User: What surface of the target does this minibinder cover? The target is a DUF4333 domain-containing protein from Crossiella.

Target sequence: MRYGGIAGALALALLSLTGCGTQAVIGSAEAVPIEGTPRAVLVTPGKVAPLKVDEARKLIPGEPFDAPPLKKMVEELRLQTLVMVQFRGEVAGSCKDDKIVFKAGGITDCMVTYNGLQVPWQITVSDDFKESDMLVKYTMKPLKGVLQAEAVHALFAEQYQRLGDELRCDQLPAAQLVEPGKKTEFKCQYRTVSGNGRQITLRDVTVDVSRRGSIAFL

Starting binder: MSRRKRRARLRRLQEELRQEAIFLHRYTGIDLELLLRVFGGAAEEQNRNPEIYFVFTPEYLKRR

Advisor: It covers an exposed strand, Leu135 to Met140, the loop leading into it, and a neighboring helix bearing Pro69, Met73, Glu76 and Gln80. The binder pairs its own strand with the target's, while its helices rest on the target's Phe65 and Met134. All structures and outcomes here are computed predictions, not assay measurements. Each round is compared with the template, the best design so far.

User: What does Tyr53 to Phe do in the binder's strand?

Advisor: The modelled interface improves, and this becomes the template. The ring still lies against the target's Glu76, Tyr138 and Met140, and now touches Gln80 instead of hydrogen bonding to it. The ring appears to matter more than the hydroxyl.

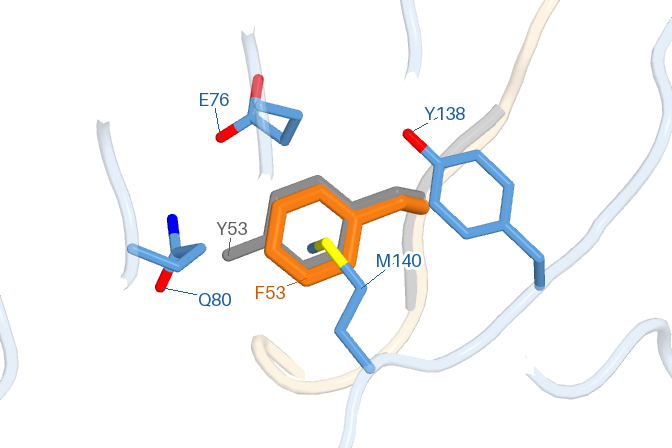
Tyr53 to Phe beside the target's Glu76, Gln80, Tyr138 and Met140, with the old side chain gray, the new one orange and target residues blue. In every panel, a dashed line is a polar contact in that particular model; the text counts only contacts that most of the models share.

User: And Glu20 to Arg, in the first helix?

Advisor: The prediction is essentially unchanged, so the template stays. Glutamate rests on the target's Phe65, while arginine finds no lasting partner, at little apparent cost.

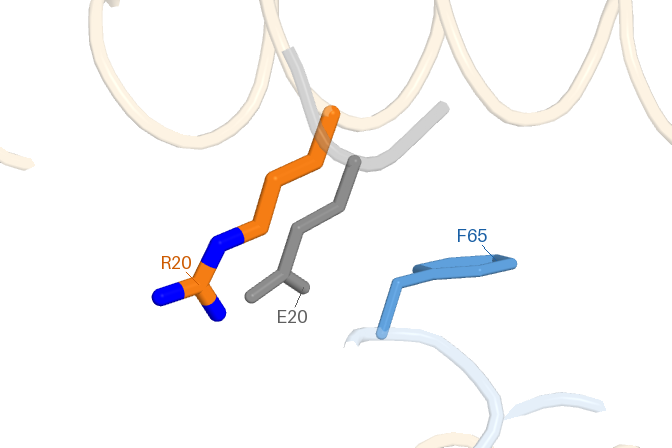
Glu20 to Arg, with the target's Phe65.

User: What about Glu59 to Lys, in the loop after the strand?

Advisor: It is predicted to stabilize the complex and is kept. Glutamate has no stable contact, whereas lysine hydrogen bonds to the backbone of the target's Glu131. A positive charge plausibly suits that acidic loop. The binder's Thr57 also gains backbone partners in the target's Met134 and Leu135.

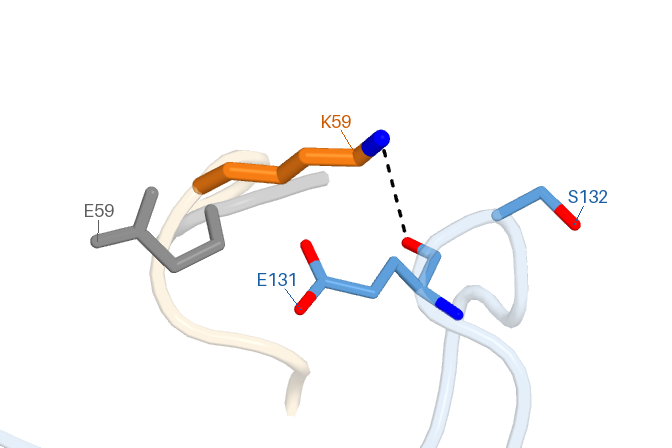
Glu59 to Lys, with the target's Glu131 and Ser132.

User: Suppose Phe56 to Lys and Thr57 to Met come together, at the strand's end?

Advisor: The pair is predicted to bind better, and both join the template. Position 56 trades contact with the target's Met134 for a hydrogen bond to the backbone of its Phe65. Methionine gives up threonine's side-chain hydrogen bonds but keeps the backbone pairing with Met134, and lies across the target's Phe129, Glu131, Asp133 and Val136. Neither substitution can be credited alone.

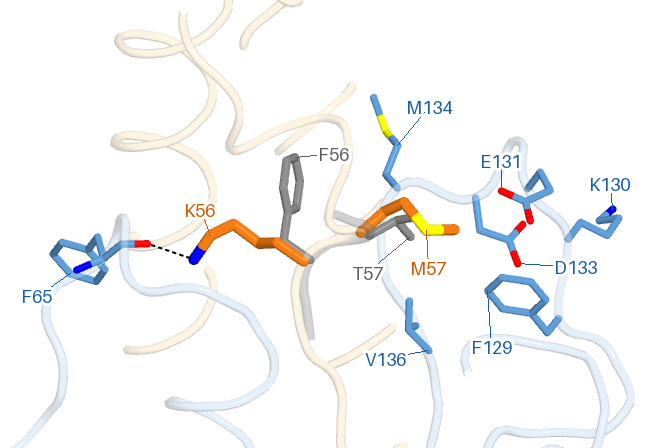
Phe56 to Lys and Thr57 to Met, with target residues including Phe65, Phe129, Met134 and Val136.

User: How does Ile52 to Val fare, just before the strand?

Advisor: It is computed to be neutral and is not adopted. Both side chains lean on the target's Lys137, so isoleucine's extra carbon seems dispensable.

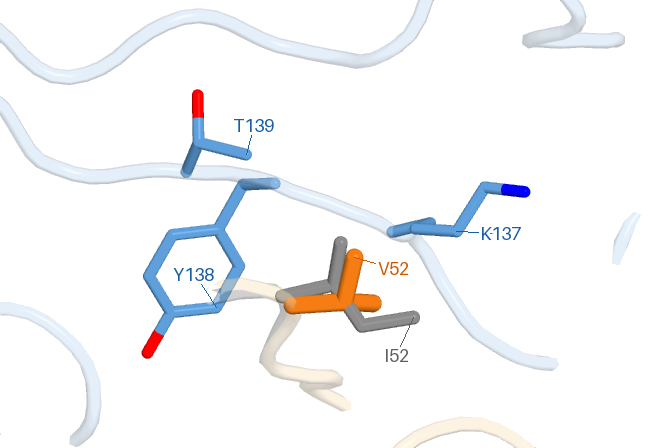
Ile52 to Val, with the target's Lys137, Tyr138 and Thr139.

User: What follows from Met57 to Lys with Leu61 to Lys, both in the final loop?

Advisor: The modelled interface deteriorates, so the template stands. Lys57 keeps the backbone pairing but none of methionine's packing, and Lys61 leaves the target's Pro69. The binder's Lys59 also loses its hydrogen bond. Charged side chains may suit these largely nonpolar contacts poorly, though this round cannot separate the two.

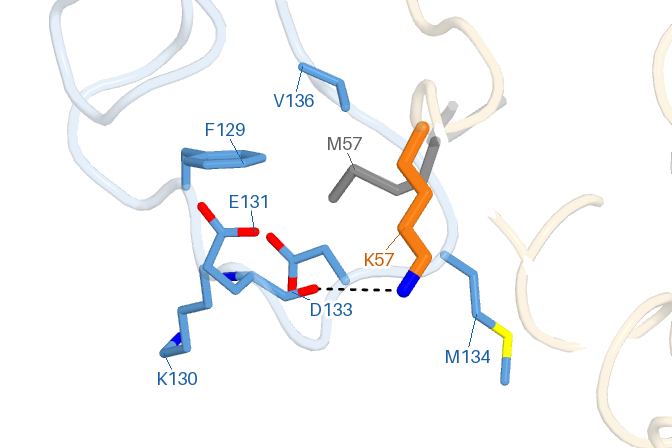
Met57 to Lys, with target residues including Phe129, Glu131, Met134 and Val136.

User: And Arg12 to Ile, in the first helix?

Advisor: The score is about level, and arginine stays. It touches the target's Arg57 despite their like charges, while isoleucine makes no lasting contact. Lost packing and relieved repulsion may cancel, or both may be minor.

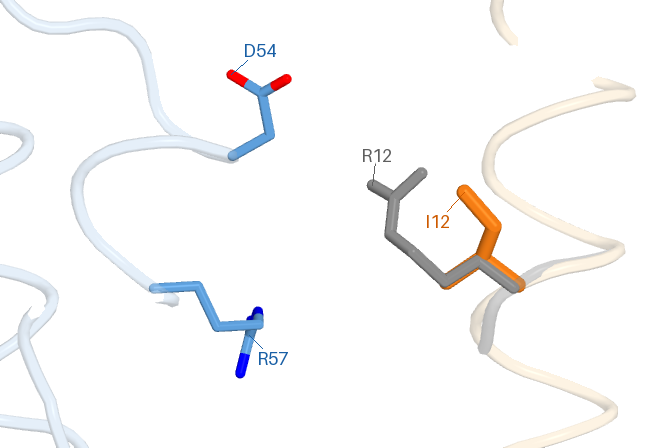
Arg12 to Ile, with the target's Asp54 and Arg57.

User: What about Phe53 to Tyr with Phe54 to Leu, in the strand?

Advisor: This is predicted to destabilize the complex greatly and is dropped. Tyrosine regains the hydrogen bond to the target's Gln80. Leucine still touches the target's Lys137 but no longer its Leu135. Tyrosine is already the less favored at 53, and losing the ring at 54 probably adds to the cost.

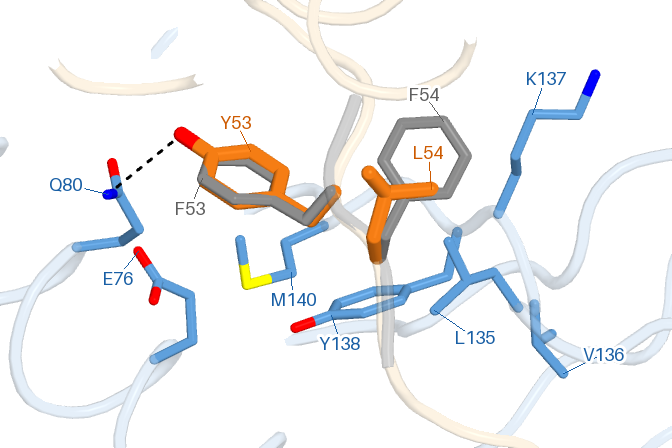
Phe53 to Tyr and Phe54 to Leu, with target residues including Gln80, Leu135, Lys137 and Tyr138.

User: What does Leu61 to Lys do alone?

Advisor: It is predicted to bind worse, so leucine remains. Contact with the target's Pro69 again disappears, suggesting that the proline ring favors a nonpolar neighbor. This substitution could account for the earlier double-lysine result, leaving the effect of Lys57 uncertain.

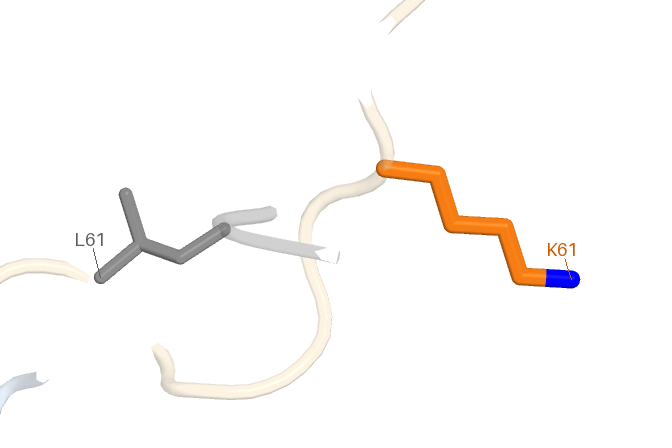
Leu61 to Lys, with the old binder laid onto the new pose and no target residue near enough to draw.

User: How about Leu17 to Phe, in the first helix?

Advisor: It is computed to be favorable and enters the template. Leucine has no regular target contact, and phenylalanine only grazes the target's Leu135. The larger ring might help brace the binder, but the contacts do not explain the gain.

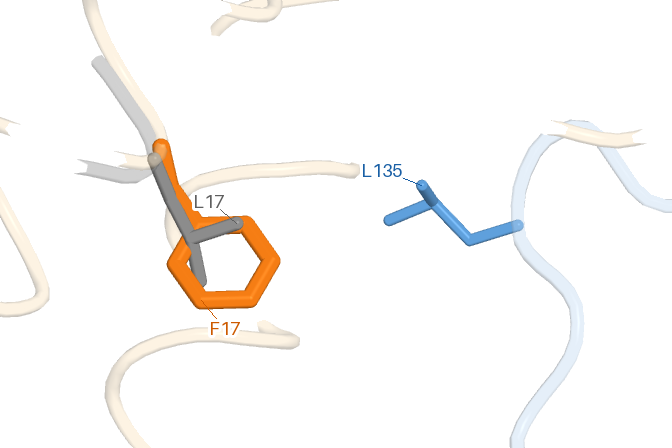
Leu17 to Phe, with the target's Leu135.

User: And Glu51 to Arg, in the loop before the strand?

Advisor: The modelled interface is about as good as before, and the template holds. A salt bridge with the target's Arg212 becomes contact between like charges, so that bridge seems to contribute little.

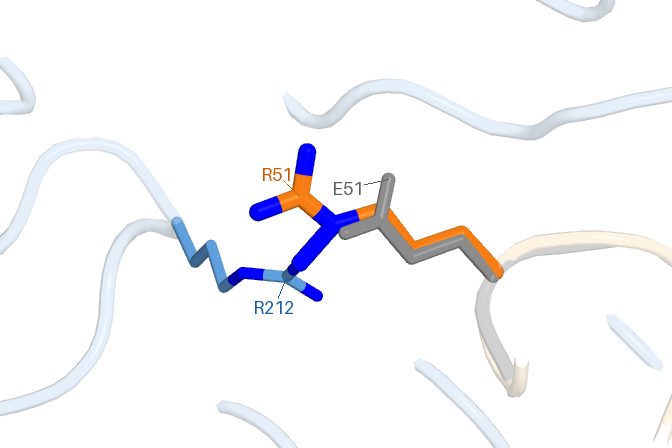
Glu51 to Arg, with the target's Arg212.

User: What happens with Lys56 to Tyr?

Advisor: It is inferior by the score and is set aside. Tyrosine keeps the hydrogen bond to the backbone of the target's Phe65, adds one to that of Ala67, and touches Pro69 and Lys72. These added contacts leave the decline unexplained.

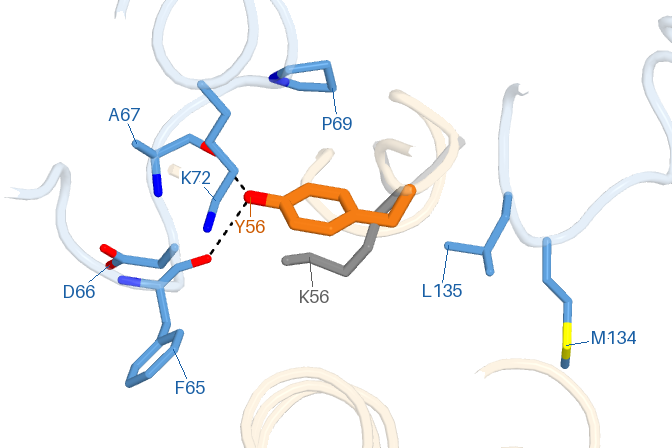
Lys56 to Tyr, with target residues including Phe65, Ala67, Pro69 and Lys72.

User: What about Glu51 to Thr?

Advisor: It makes no clear difference to the prediction, so glutamate stays. Threonine gives up the target's Arg212 and merely brushes Tyr138, Thr139 and Met140. Negative, positive and neutral side chains all seem acceptable here.

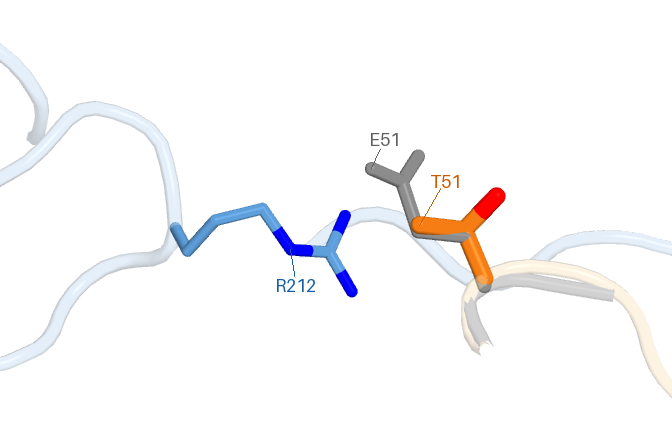
Glu51 to Thr, with the target's Arg212.

User: How do Glu20 to Asp and Lys56 to Arg do together?

Advisor: They are predicted to bind far worse, and neither is kept. Both preserve their charge. Aspartate still touches the target's Phe65, and arginine retains the hydrogen bond to its backbone while also lying against it. The contacts reveal neither the cause nor which substitution is responsible.

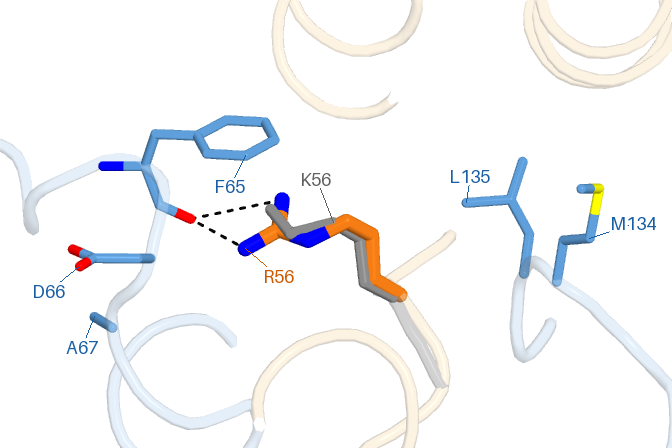
Lys56 to Arg, with target residues including Phe65, Asp66 and Ala67.

User: And Leu34 to Val, in the second helix, with Pro58 to Leu, in the final loop?

Advisor: The modelled interface deteriorates sharply, and the template is retained. The shorter valine loses the target's Met134, as does the binder's Val38. Leu58 keeps the target's Pro69 but loses Phe102. Thinner hydrophobic packing or the loss of proline's rigidity could each contribute.

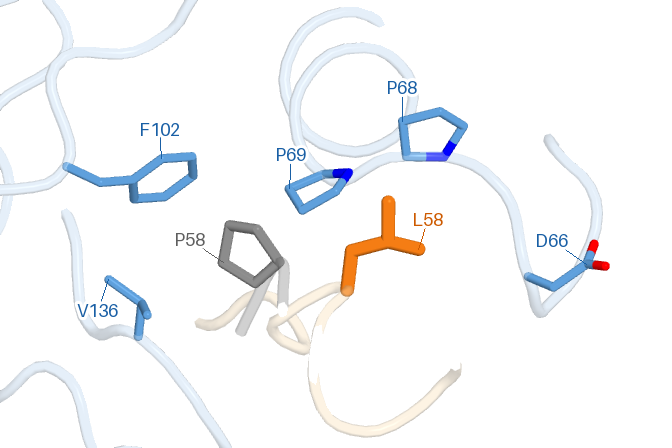
Pro58 to Leu, with target residues including Pro69, Phe102 and Val136.

User: What about Phe53 to His with Met57 to Ser?

Advisor: The pair is computed to be roughly neutral and is not carried forward. Histidine keeps a flat ring against the target's Tyr138 and Met140 and hydrogen bonds to Glu76. Serine loses most of methionine's packing but preserves the backbone pairing with the target's Met134. Methionine's bulk may be optional, unless histidine compensates.

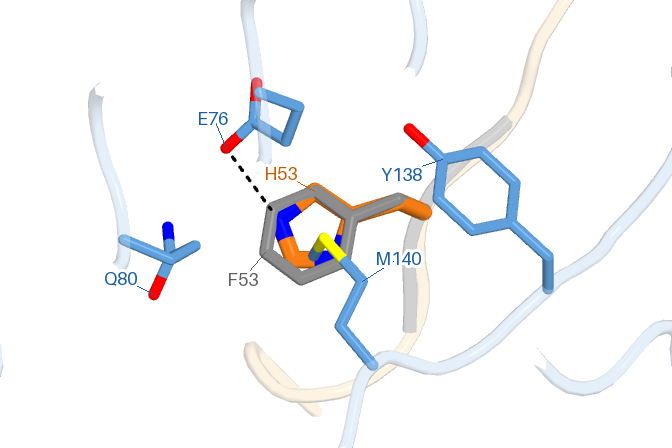
Phe53 to His, with the target's Glu76, Gln80, Tyr138 and Met140.

User: What does Glu20 to Lys do?

Advisor: It is computed to be strongly unfavorable, so glutamate remains. Lysine hardly reaches the target's Phe65, and the binder's Gln19 and Phe23 lose contact with the target's Phe65 and Asp66, respectively. The helix may shift, but since arginine is neutral in an earlier template, charge or lost contact at 20 is not a sufficient explanation.

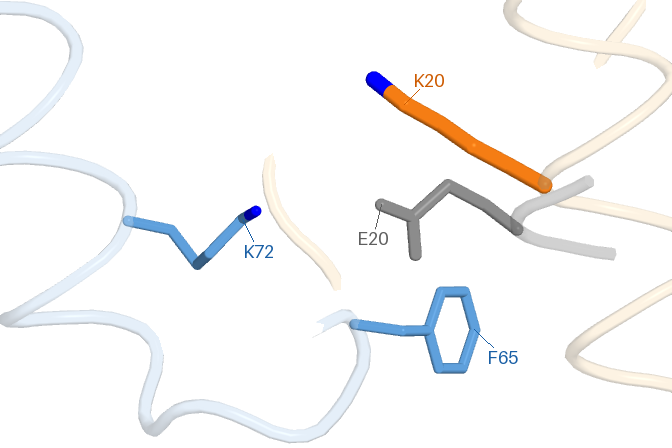
Glu20 to Lys, with the target's Phe65 and Lys72.

User: And Phe53 to Ile?

Advisor: It is far inferior by the score and is discarded. Isoleucine keeps the backbone pairing and gains the target's Met73, but loses side-chain contact with Tyr138 and Gln80. Phenylalanine, tyrosine and histidine all lie against Tyr138, which suggests that a flat ring matters more than hydrophobicity alone.

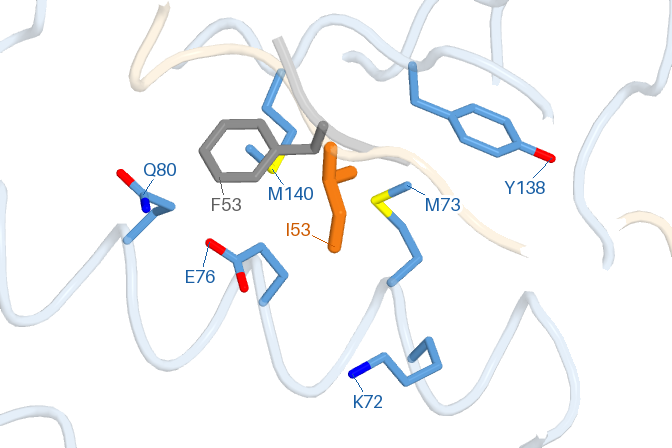
Phe53 to Ile, with target residues including Met73, Glu76, Gln80 and Tyr138.

User: Which design is best overall, and what does this target want?

Advisor: The best carries Leu17 to Phe, Tyr53 to Phe, Phe56 to Lys, Thr57 to Met and Glu59 to Lys. It is predicted to bind far better than the start, and its interface is modelled with confidence.

Final binder: MSRRKRRARLRRLQEEFRQEAIFLHRYTGIDLELLLRVFGGAAEEQNRNPEIFFVKMPKYLKRR

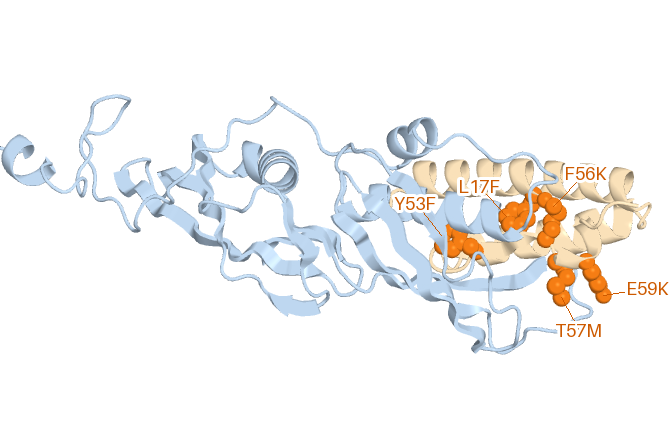
The final complex, with the target pale blue, the binder pale orange and side chains that differ from the start as orange spheres.

The predictions favor backbone pairing from binder positions 53, 55 and 57 to the target's Tyr138, Val136 and Met134. On that frame they favor an aromatic ring at 53, with phenylalanine ahead of tyrosine, and probably another at 54 over the target's Leu135. Lysines at 56 and 59 reach the target's backbone, Leu61 covers its Pro69, and Phe17 helps for unclear reasons. Met57, Leu34 and Pro58 supply nonpolar packing, though their support comes only from paired substitutions.

Binder positions 12, 51 and 52 tolerate the changes tried. The predictions argue against isoleucine at 53, tyrosine at 56 and lysine at 20 or 61, and against assuming that a preserved charge is safe or that extra contacts make a better interface.